# Side-chain replacements in a nanobody against an ACT domain-containing protein

The starting design was a 124-residue nanobody set against an ACT domain-containing protein from Alphaproteobacteria. All structures and binding effects described here were computed, not measured.

Target sequence: MATSNTNTGEAGTPENDGAPPVACFSVLTEADPSAVPRVLEIFALRDLIPSQIHVTRSGGDNVRAPESELTIDVQVSGVGRDASEAIARKLRAIICVHSVLTSERQPHSSL

Starting nanobody: QVQLVESGGGLVQAGGSLRLSCAASRRGFIIYTMAWFRQAPGKEREFVAKIRWKDGAATYGDSVKGRFTISRDKGKNTVYLQMDSLKPEDTAVYYCAAYAYTLDGGYRVYSDYWGQGTQVTVSS

Numbering runs sequentially along each chain, without an antibody scheme. The nanobody's three CDR loops and part of its framework met the target, with several side chains gathered around target Ile95. Nearby lay the target's acidic loop residues Glu30, Asp32, Glu67 and Glu69, and its helical Arg38. Each variant was compared with the parent sequence, meaning the best design up to that point.

## Tyrosine in place of Ala97, proline in place of Tyr99

In CDR3, Ala97 rested against target Ile95, while Tyr99 hydrogen-bonded to target Asp32 and touched Ile95 and Cys96. Together, the replacements were predicted to weaken binding greatly. The variant could not be placed reliably. A large ring may have crowded Ile95, or proline may have distorted the loop.

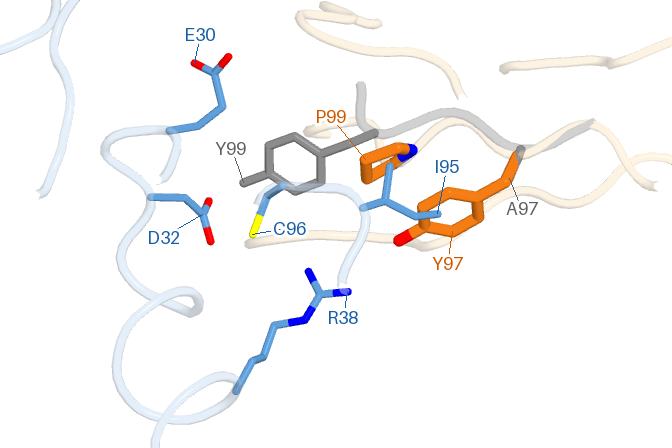
Tyr97 and Pro99 overlaid on the parent's pose near target Asp32, Ile95 and Cys96, with old side chains gray, new ones orange and target residues blue. In every panel, a dashed line is a polar contact in that particular model; the text goes by what most predictions agree on, which may be fewer bonds.

## Leucine in place of Lys50

Lys50, in CDR2, hydrogen-bonded to the backbone of target Arg92, Ile94 and Val97. The predicted effect of leucine on binding was a large reduction, and no dependable pose emerged. Those target residues lie where a helix ends, and exposed carbonyls in such places suit lysine's ammonium group. Leucine has nothing to donate to them.

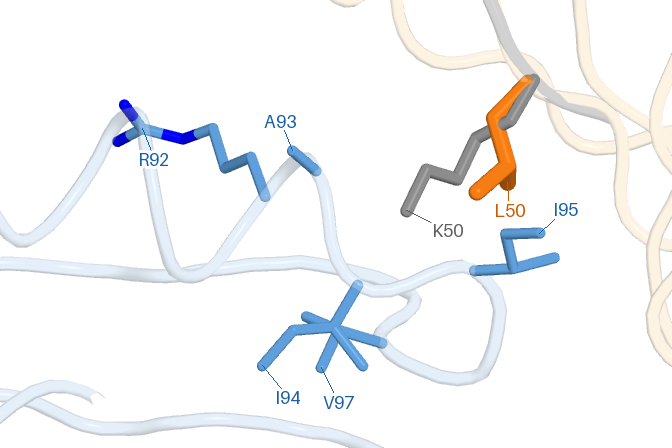
Leu50 overlaid on the parent's pose near target Arg92, Ile94 and Val97.

## Serine in place of Lys50, valine in place of Arg108

This variant changed the same backbone-binding lysine along with CDR3's Arg108, which only grazed target Arg64. The pair was likely a major setback for predicted binding, and the pose was uncertain. Serine is polar but probably too short to do lysine's job, though valine may have contributed too.

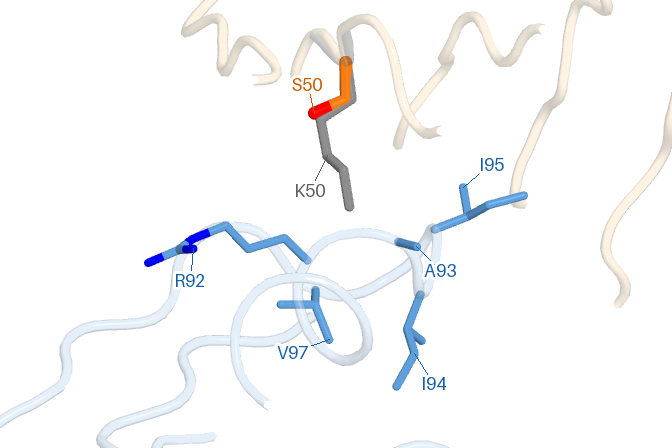
Ser50 overlaid on the parent's pose near target Arg92, Ile94 and Val97.

## Tyrosine in place of Arg52

Arg52, in CDR2, formed a salt bridge with target Glu69 and lay against His98. With tyrosine, the modelled interface was much less stable, and the nanobody found no convincing position. The likely cost was the positive charge facing Glu69.

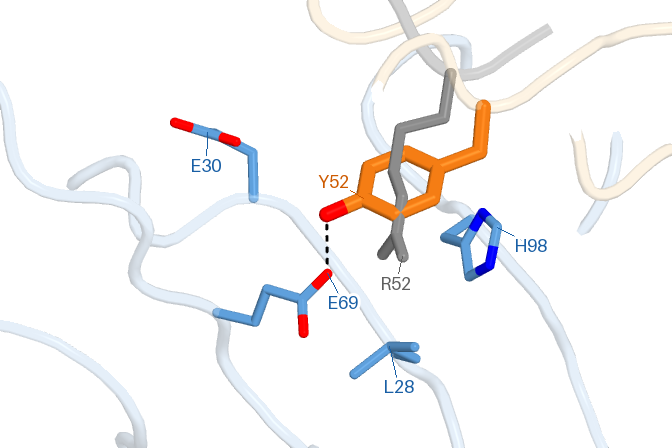
Tyrosine in place of Arg52, with target Glu30, Glu69 and His98.

## Serine in place of Lys54, methionine in place of Thr59, arginine in place of Tyr99, glutamate in place of Tyr110

In CDR2, Lys54 hydrogen-bonded to the backbone of target Glu67, and Thr59 brushed His98. Both CDR3 tyrosines contacted target Asp32. With these replacements, the predicted association seemed to deteriorate, leaving no trustworthy pose. Glu110 may have been repelled by Asp32, but no single cause could be isolated.

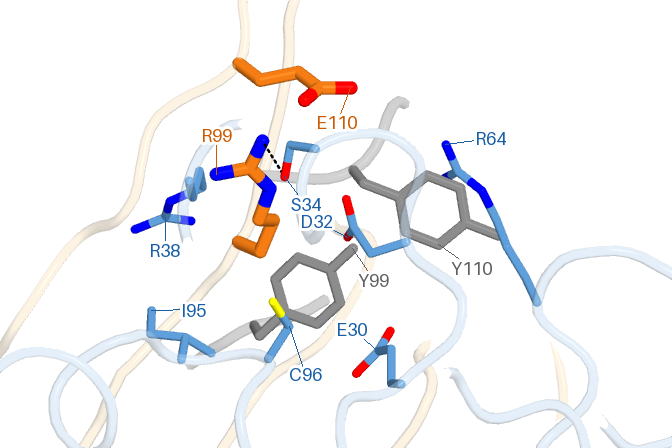
Arg99 and Glu110, with target Glu30, Asp32, Ile95 and Cys96.

## Lysine in place of Tyr32

The nanobody's Tyr32, in CDR1, leaned on target Glu30 and Pro66. With lysine there, binding was predicted to be better, and this variant became the parent sequence. Lys32 gave up Pro66 but added a salt bridge to Glu30. The charge pair may have helped, as may simply removing a bulky ring.

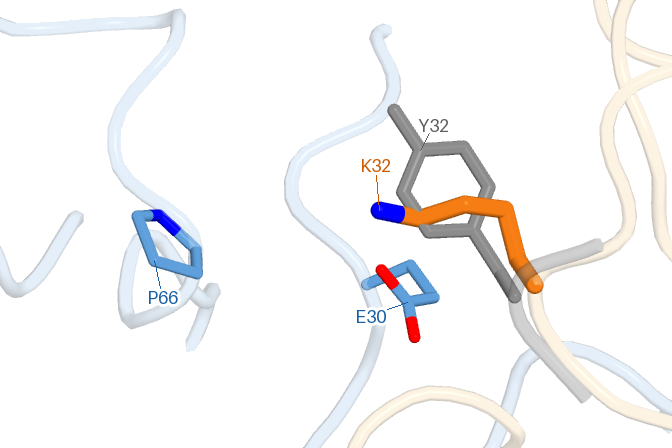
Lysine in place of Tyr32, with target Glu30 and Pro66.

## Tyrosine in place of Asp112

Asp112, in CDR3, formed a salt bridge with target Arg38 and touched Ile95. Tyrosine left predicted binding about as it was, so the parent sequence stayed. The ring lay against both target residues. In the framework, Asp62 gained a salt bridge to target Arg89, while Glu44 lost its bridge to target Lys90. Gains and losses apparently balanced.

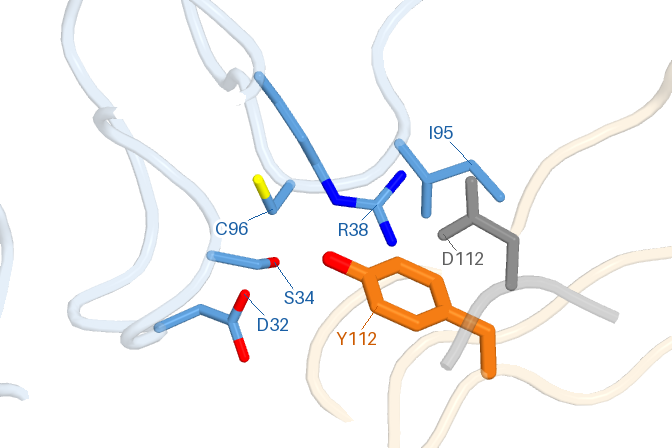
Tyrosine in place of Asp112, with target Asp32, Arg38 and Ile95.

## Threonine in place of Ile30, arginine in place of Tyr107, aspartate in place of Arg108, tyrosine in place of Asp112

Ile30 in CDR1 and Tyr107 and Arg108 in CDR3 had no lasting target contact, while Asp112 still paired with target Arg38. The predicted effect on binding was an improvement, and all four replacements were carried forward.

Tyr112 behaved as before, Thr30 and Arg107 made no steady contact, and Asp108 just reached target Arg64. Since Tyr112 alone had been neutral, the gain probably needed at least one of the others. Reversing the charge near Arg64 was one candidate.

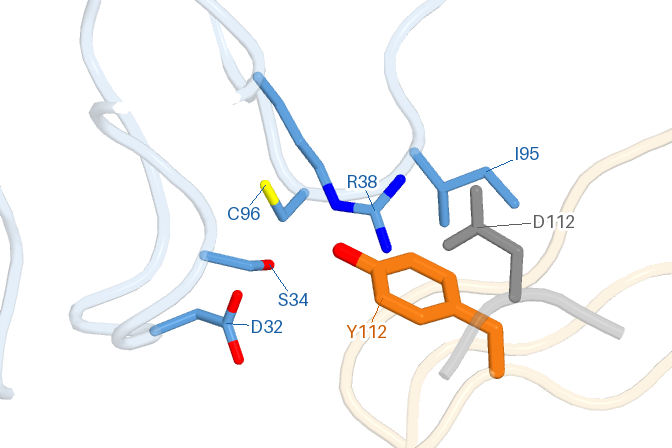
Tyr112 in the combined variant, with target Asp32, Arg38 and Ile95.

## Valine in place of Ala100

Ala100, in CDR3, made no steady contact with the target. Valine was likely an improvement in predicted binding and joined the parent sequence. It made no steady contact either, but nanobody Tyr99 now reached target Ile95, Tyr101 met Pro66, and Asp108 met Ala65, while Lys54 and Thr59 lost contacts. The branched side chain may have worked indirectly by shaping the loop.

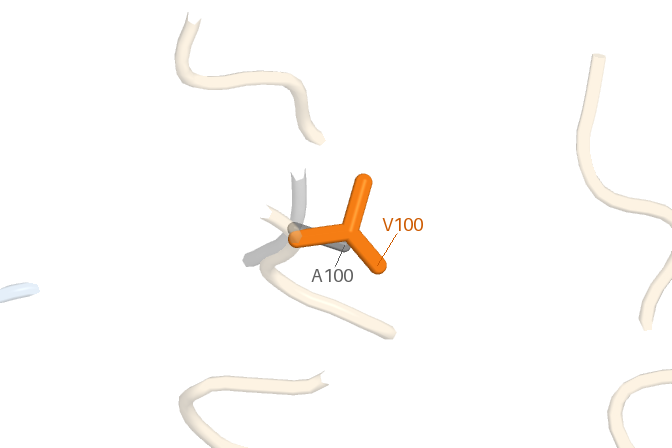
Valine in place of Ala100, with no target residue close enough to draw.

## Tyrosine in place of Leu103, glutamine in place of Asp108

In CDR3, Leu103 skimmed target Arg64, while Asp108 now formed a salt bridge with that arginine and touched Ala65. After both replacements, the modelled interface was about as stable as before, and neither was kept. Tyr103 settled against target Val63 and Arg64, and Gln108 and Tyr101 also reached Val63. These contacts may have offset the lost salt bridge.

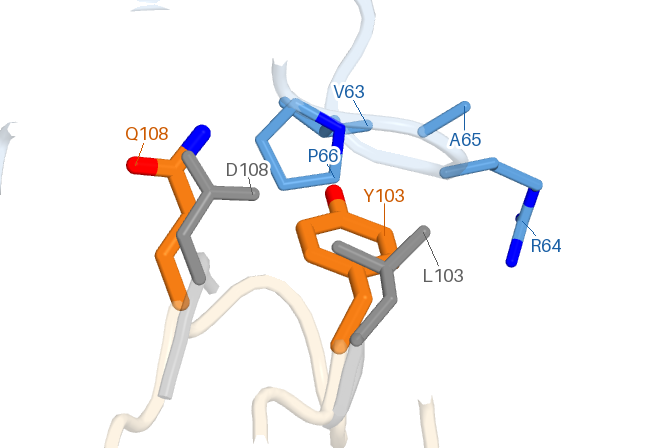
Tyr103 and Gln108, with target Val63, Arg64, Ala65 and Pro66.

## Arginine in place of Tyr101

CDR3's Tyr101 rested on target Pro66. With arginine, the predicted association seemed to deteriorate. Arg101 found no steady partner, and nanobody Asp108 and Tyr110 lost contact with target Ala65 and Ala31, respectively. Aromatic rings sit well against proline, and losing that contact may have loosened the loop.

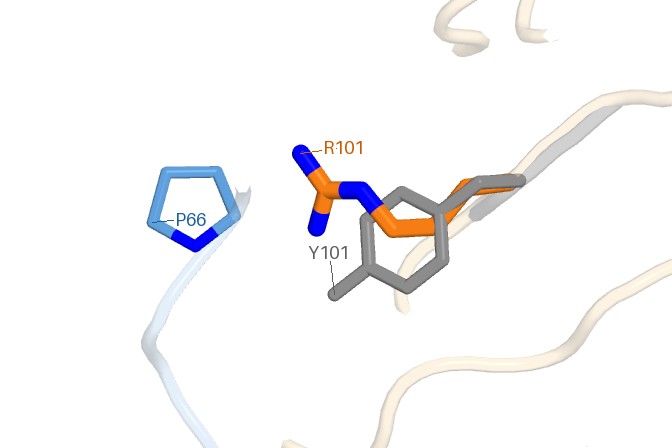
Arginine in place of Tyr101, with target Pro66.

## Phenylalanine in place of Lys54, glutamine in place of Tyr99, phenylalanine in place of Tyr101, glutamate in place of Asp108

Nanobody Lys54 now only grazed target Glu69. Tyr99 contacted target Glu30, Asp32, Ile95 and Cys96, Tyr101 touched Pro66, and Asp108 paired with Arg64. With all four replaced, binding was predicted to be poorer.

Gln99 kept the hydrogen bond to Asp32 and Glu108 kept the salt bridge. Phe54 reached Pro66, but Phe101 left it, and Gln99 and framework Trp114 no longer touched Ile95. Preserving those polar contacts was apparently not enough, though the loss could not be assigned to one replacement.

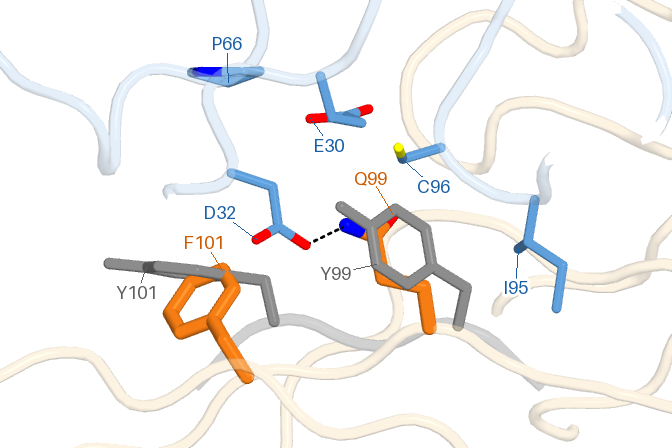
Gln99 and Phe101, with target Glu30, Asp32, Pro66, Ile95 and Cys96.

## Arginine in place of Asp108

Here only nanobody Asp108 changed, the residue that bridged to target Arg64 and touched Ala65. Restoring the original arginine weakened predicted binding. Arg108 made only glancing contact with target Glu30, Glu67 and Ser68, while Tyr101 lost Pro66 and Trp114 lost Ile95. A positive charge near Arg64 probably unsettled the loop.

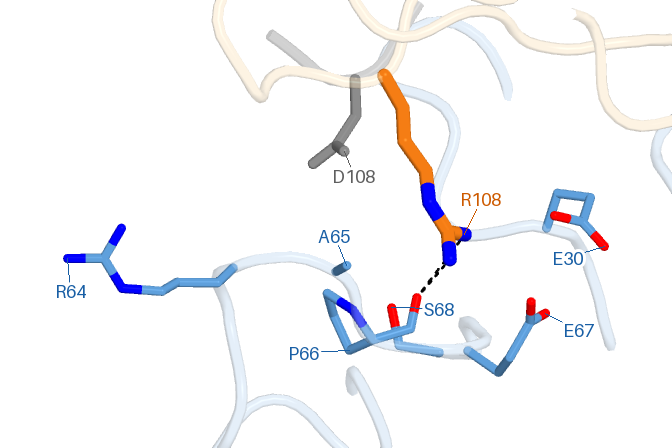
Arginine in place of Asp108, with target Glu30, Arg64, Glu67 and Ser68.

## Arginine in place of Tyr112

Nanobody Tyr112 lay against target Arg38 and Ile95. The predicted effect of arginine on binding was roughly neutral, and tyrosine stayed. Arg112 kept Ile95, formed a salt bridge with target Asp32 and hydrogen-bonded to Ser34. However, it sat close to the like-charged Arg38, and framework Phe37 and Trp114 lost Ile95, which may have cancelled the benefit.

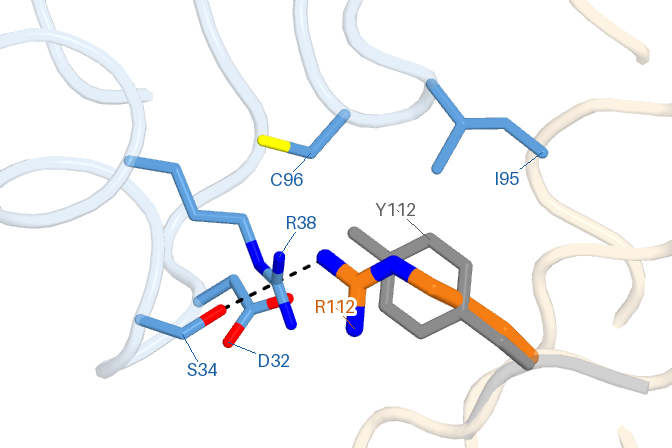
Arginine in place of Tyr112, with target Asp32, Ser34, Arg38 and Ile95.

## Alanine in place of Lys32, leucine in place of Tyr99

Nanobody Lys32 held its salt bridge to target Glu30. Tyr99 hydrogen-bonded to target Asp32 and touched Glu30, Ile95 and Cys96. The pair was likely an improvement in predicted binding, and both were carried forward.

Ala32 still touched Glu30, and Leu99 kept Glu30 and Cys96. The salt bridge and Tyr99's hydrogen bond were gone, but Tyr112 now hydrogen-bonded to target Asp32. Smaller side chains may have let neighbors fit better, although neither replacement was tested alone.

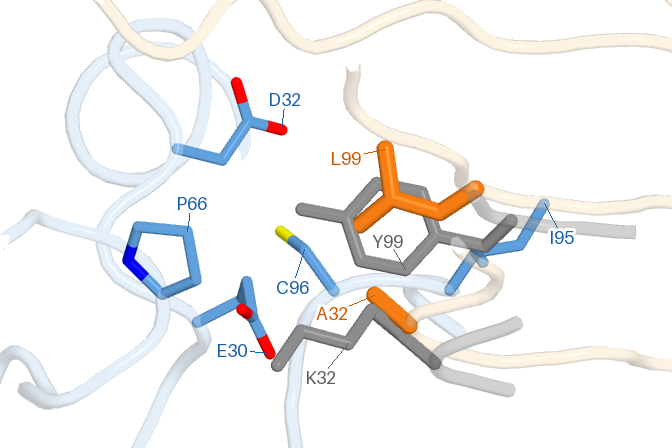
Ala32 and Leu99, with target Glu30, Asp32, Ile95 and Cys96.

## Leucine in place of Lys50, histidine in place of Tyr110

Nanobody Lys50 still bonded to the backbone of target Arg92, Ile94 and Val97. Tyr110 hydrogen-bonded to target Glu30 and lay along Ala31 and Asp32. After these replacements, the modelled interface was far less stable, with no reliable pose. Leu50 alone had already been very damaging, so the result said little about histidine.

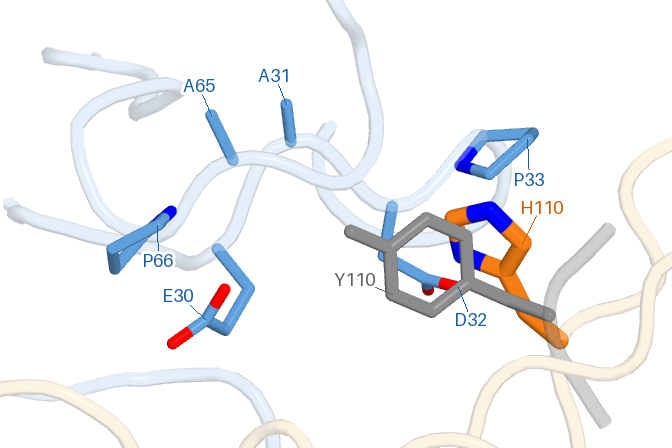
Histidine in place of Tyr110, with target Glu30, Ala31 and Asp32.

## Isoleucine in place of Tyr110, glutamine in place of Tyr112

In CDR3, Tyr110 covered target Glu30 through Asp32, while Tyr112 hydrogen-bonded to Asp32, Ser34 and Arg38 and touched Ile95. With both replaced, the predicted association seemed to deteriorate. Ile110 retained only Asp32, and Gln112 only Ile95. Losing the tyrosines' hydrogen bonds and broad surfaces was the likely cause, with each one's share unknown.

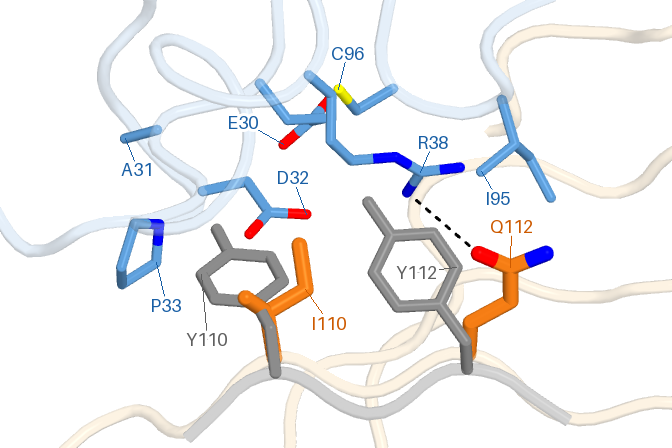
Ile110 and Gln112, with target Glu30, Asp32, Arg38 and Ile95.

## The final design and what this target wants

The best design overall was the variant that introduced Ala32 and Leu99. It also carried Thr30, Val100, Arg107, Asp108 and Tyr112. It had a confidently modelled interface and was predicted to bind far better than the starting design.

Final nanobody: QVQLVESGGGLVQAGGSLRLSCAASRRGFTIATMAWFRQAPGKEREFVAKIRWKDGAATYGDSVKGRFTISRDKGKNTVYLQMDSLKPEDTAVYYCAALVYTLDGGRDVYSYYWGQGTQVTVSS

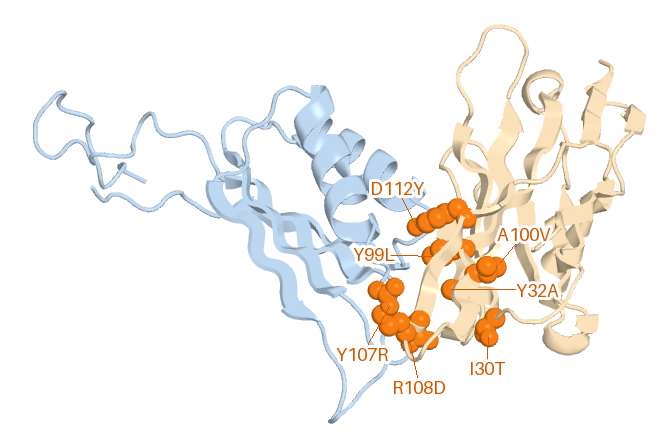
The final complex, with the target pale blue, the nanobody pale orange and side chains that differ from the start as orange spheres.

The predictions most clearly favored two positive CDR2 side chains: Lys50 reaching the backbone of target Arg92, Ile94 and Val97, and Arg52 pairing with target Glu69. Target Ile95 was the nonpolar center of the site, contacted by nanobody Thr33, Phe37, Tyr112 and Trp114.

In CDR3, they favored Tyr101 against target Pro66, aspartate over arginine at 108 facing target Arg64, and valine at 100, perhaps for loop shape. Tyrosines at 110 and 112 suited the polar surface around target Glu30, Asp32 and Arg38, although 112 also tolerated aspartate or arginine in earlier parents. Ala32 and Leu99 were favored as a pair beside target Glu30.

The predictions argued against replacing Lys50 or Arg52, putting arginine at 101 or 108, combining Tyr97 with Pro99, or giving up Tyr110 and Tyr112 together. A new salt bridge did not guarantee a predicted gain, especially with a like charge nearby.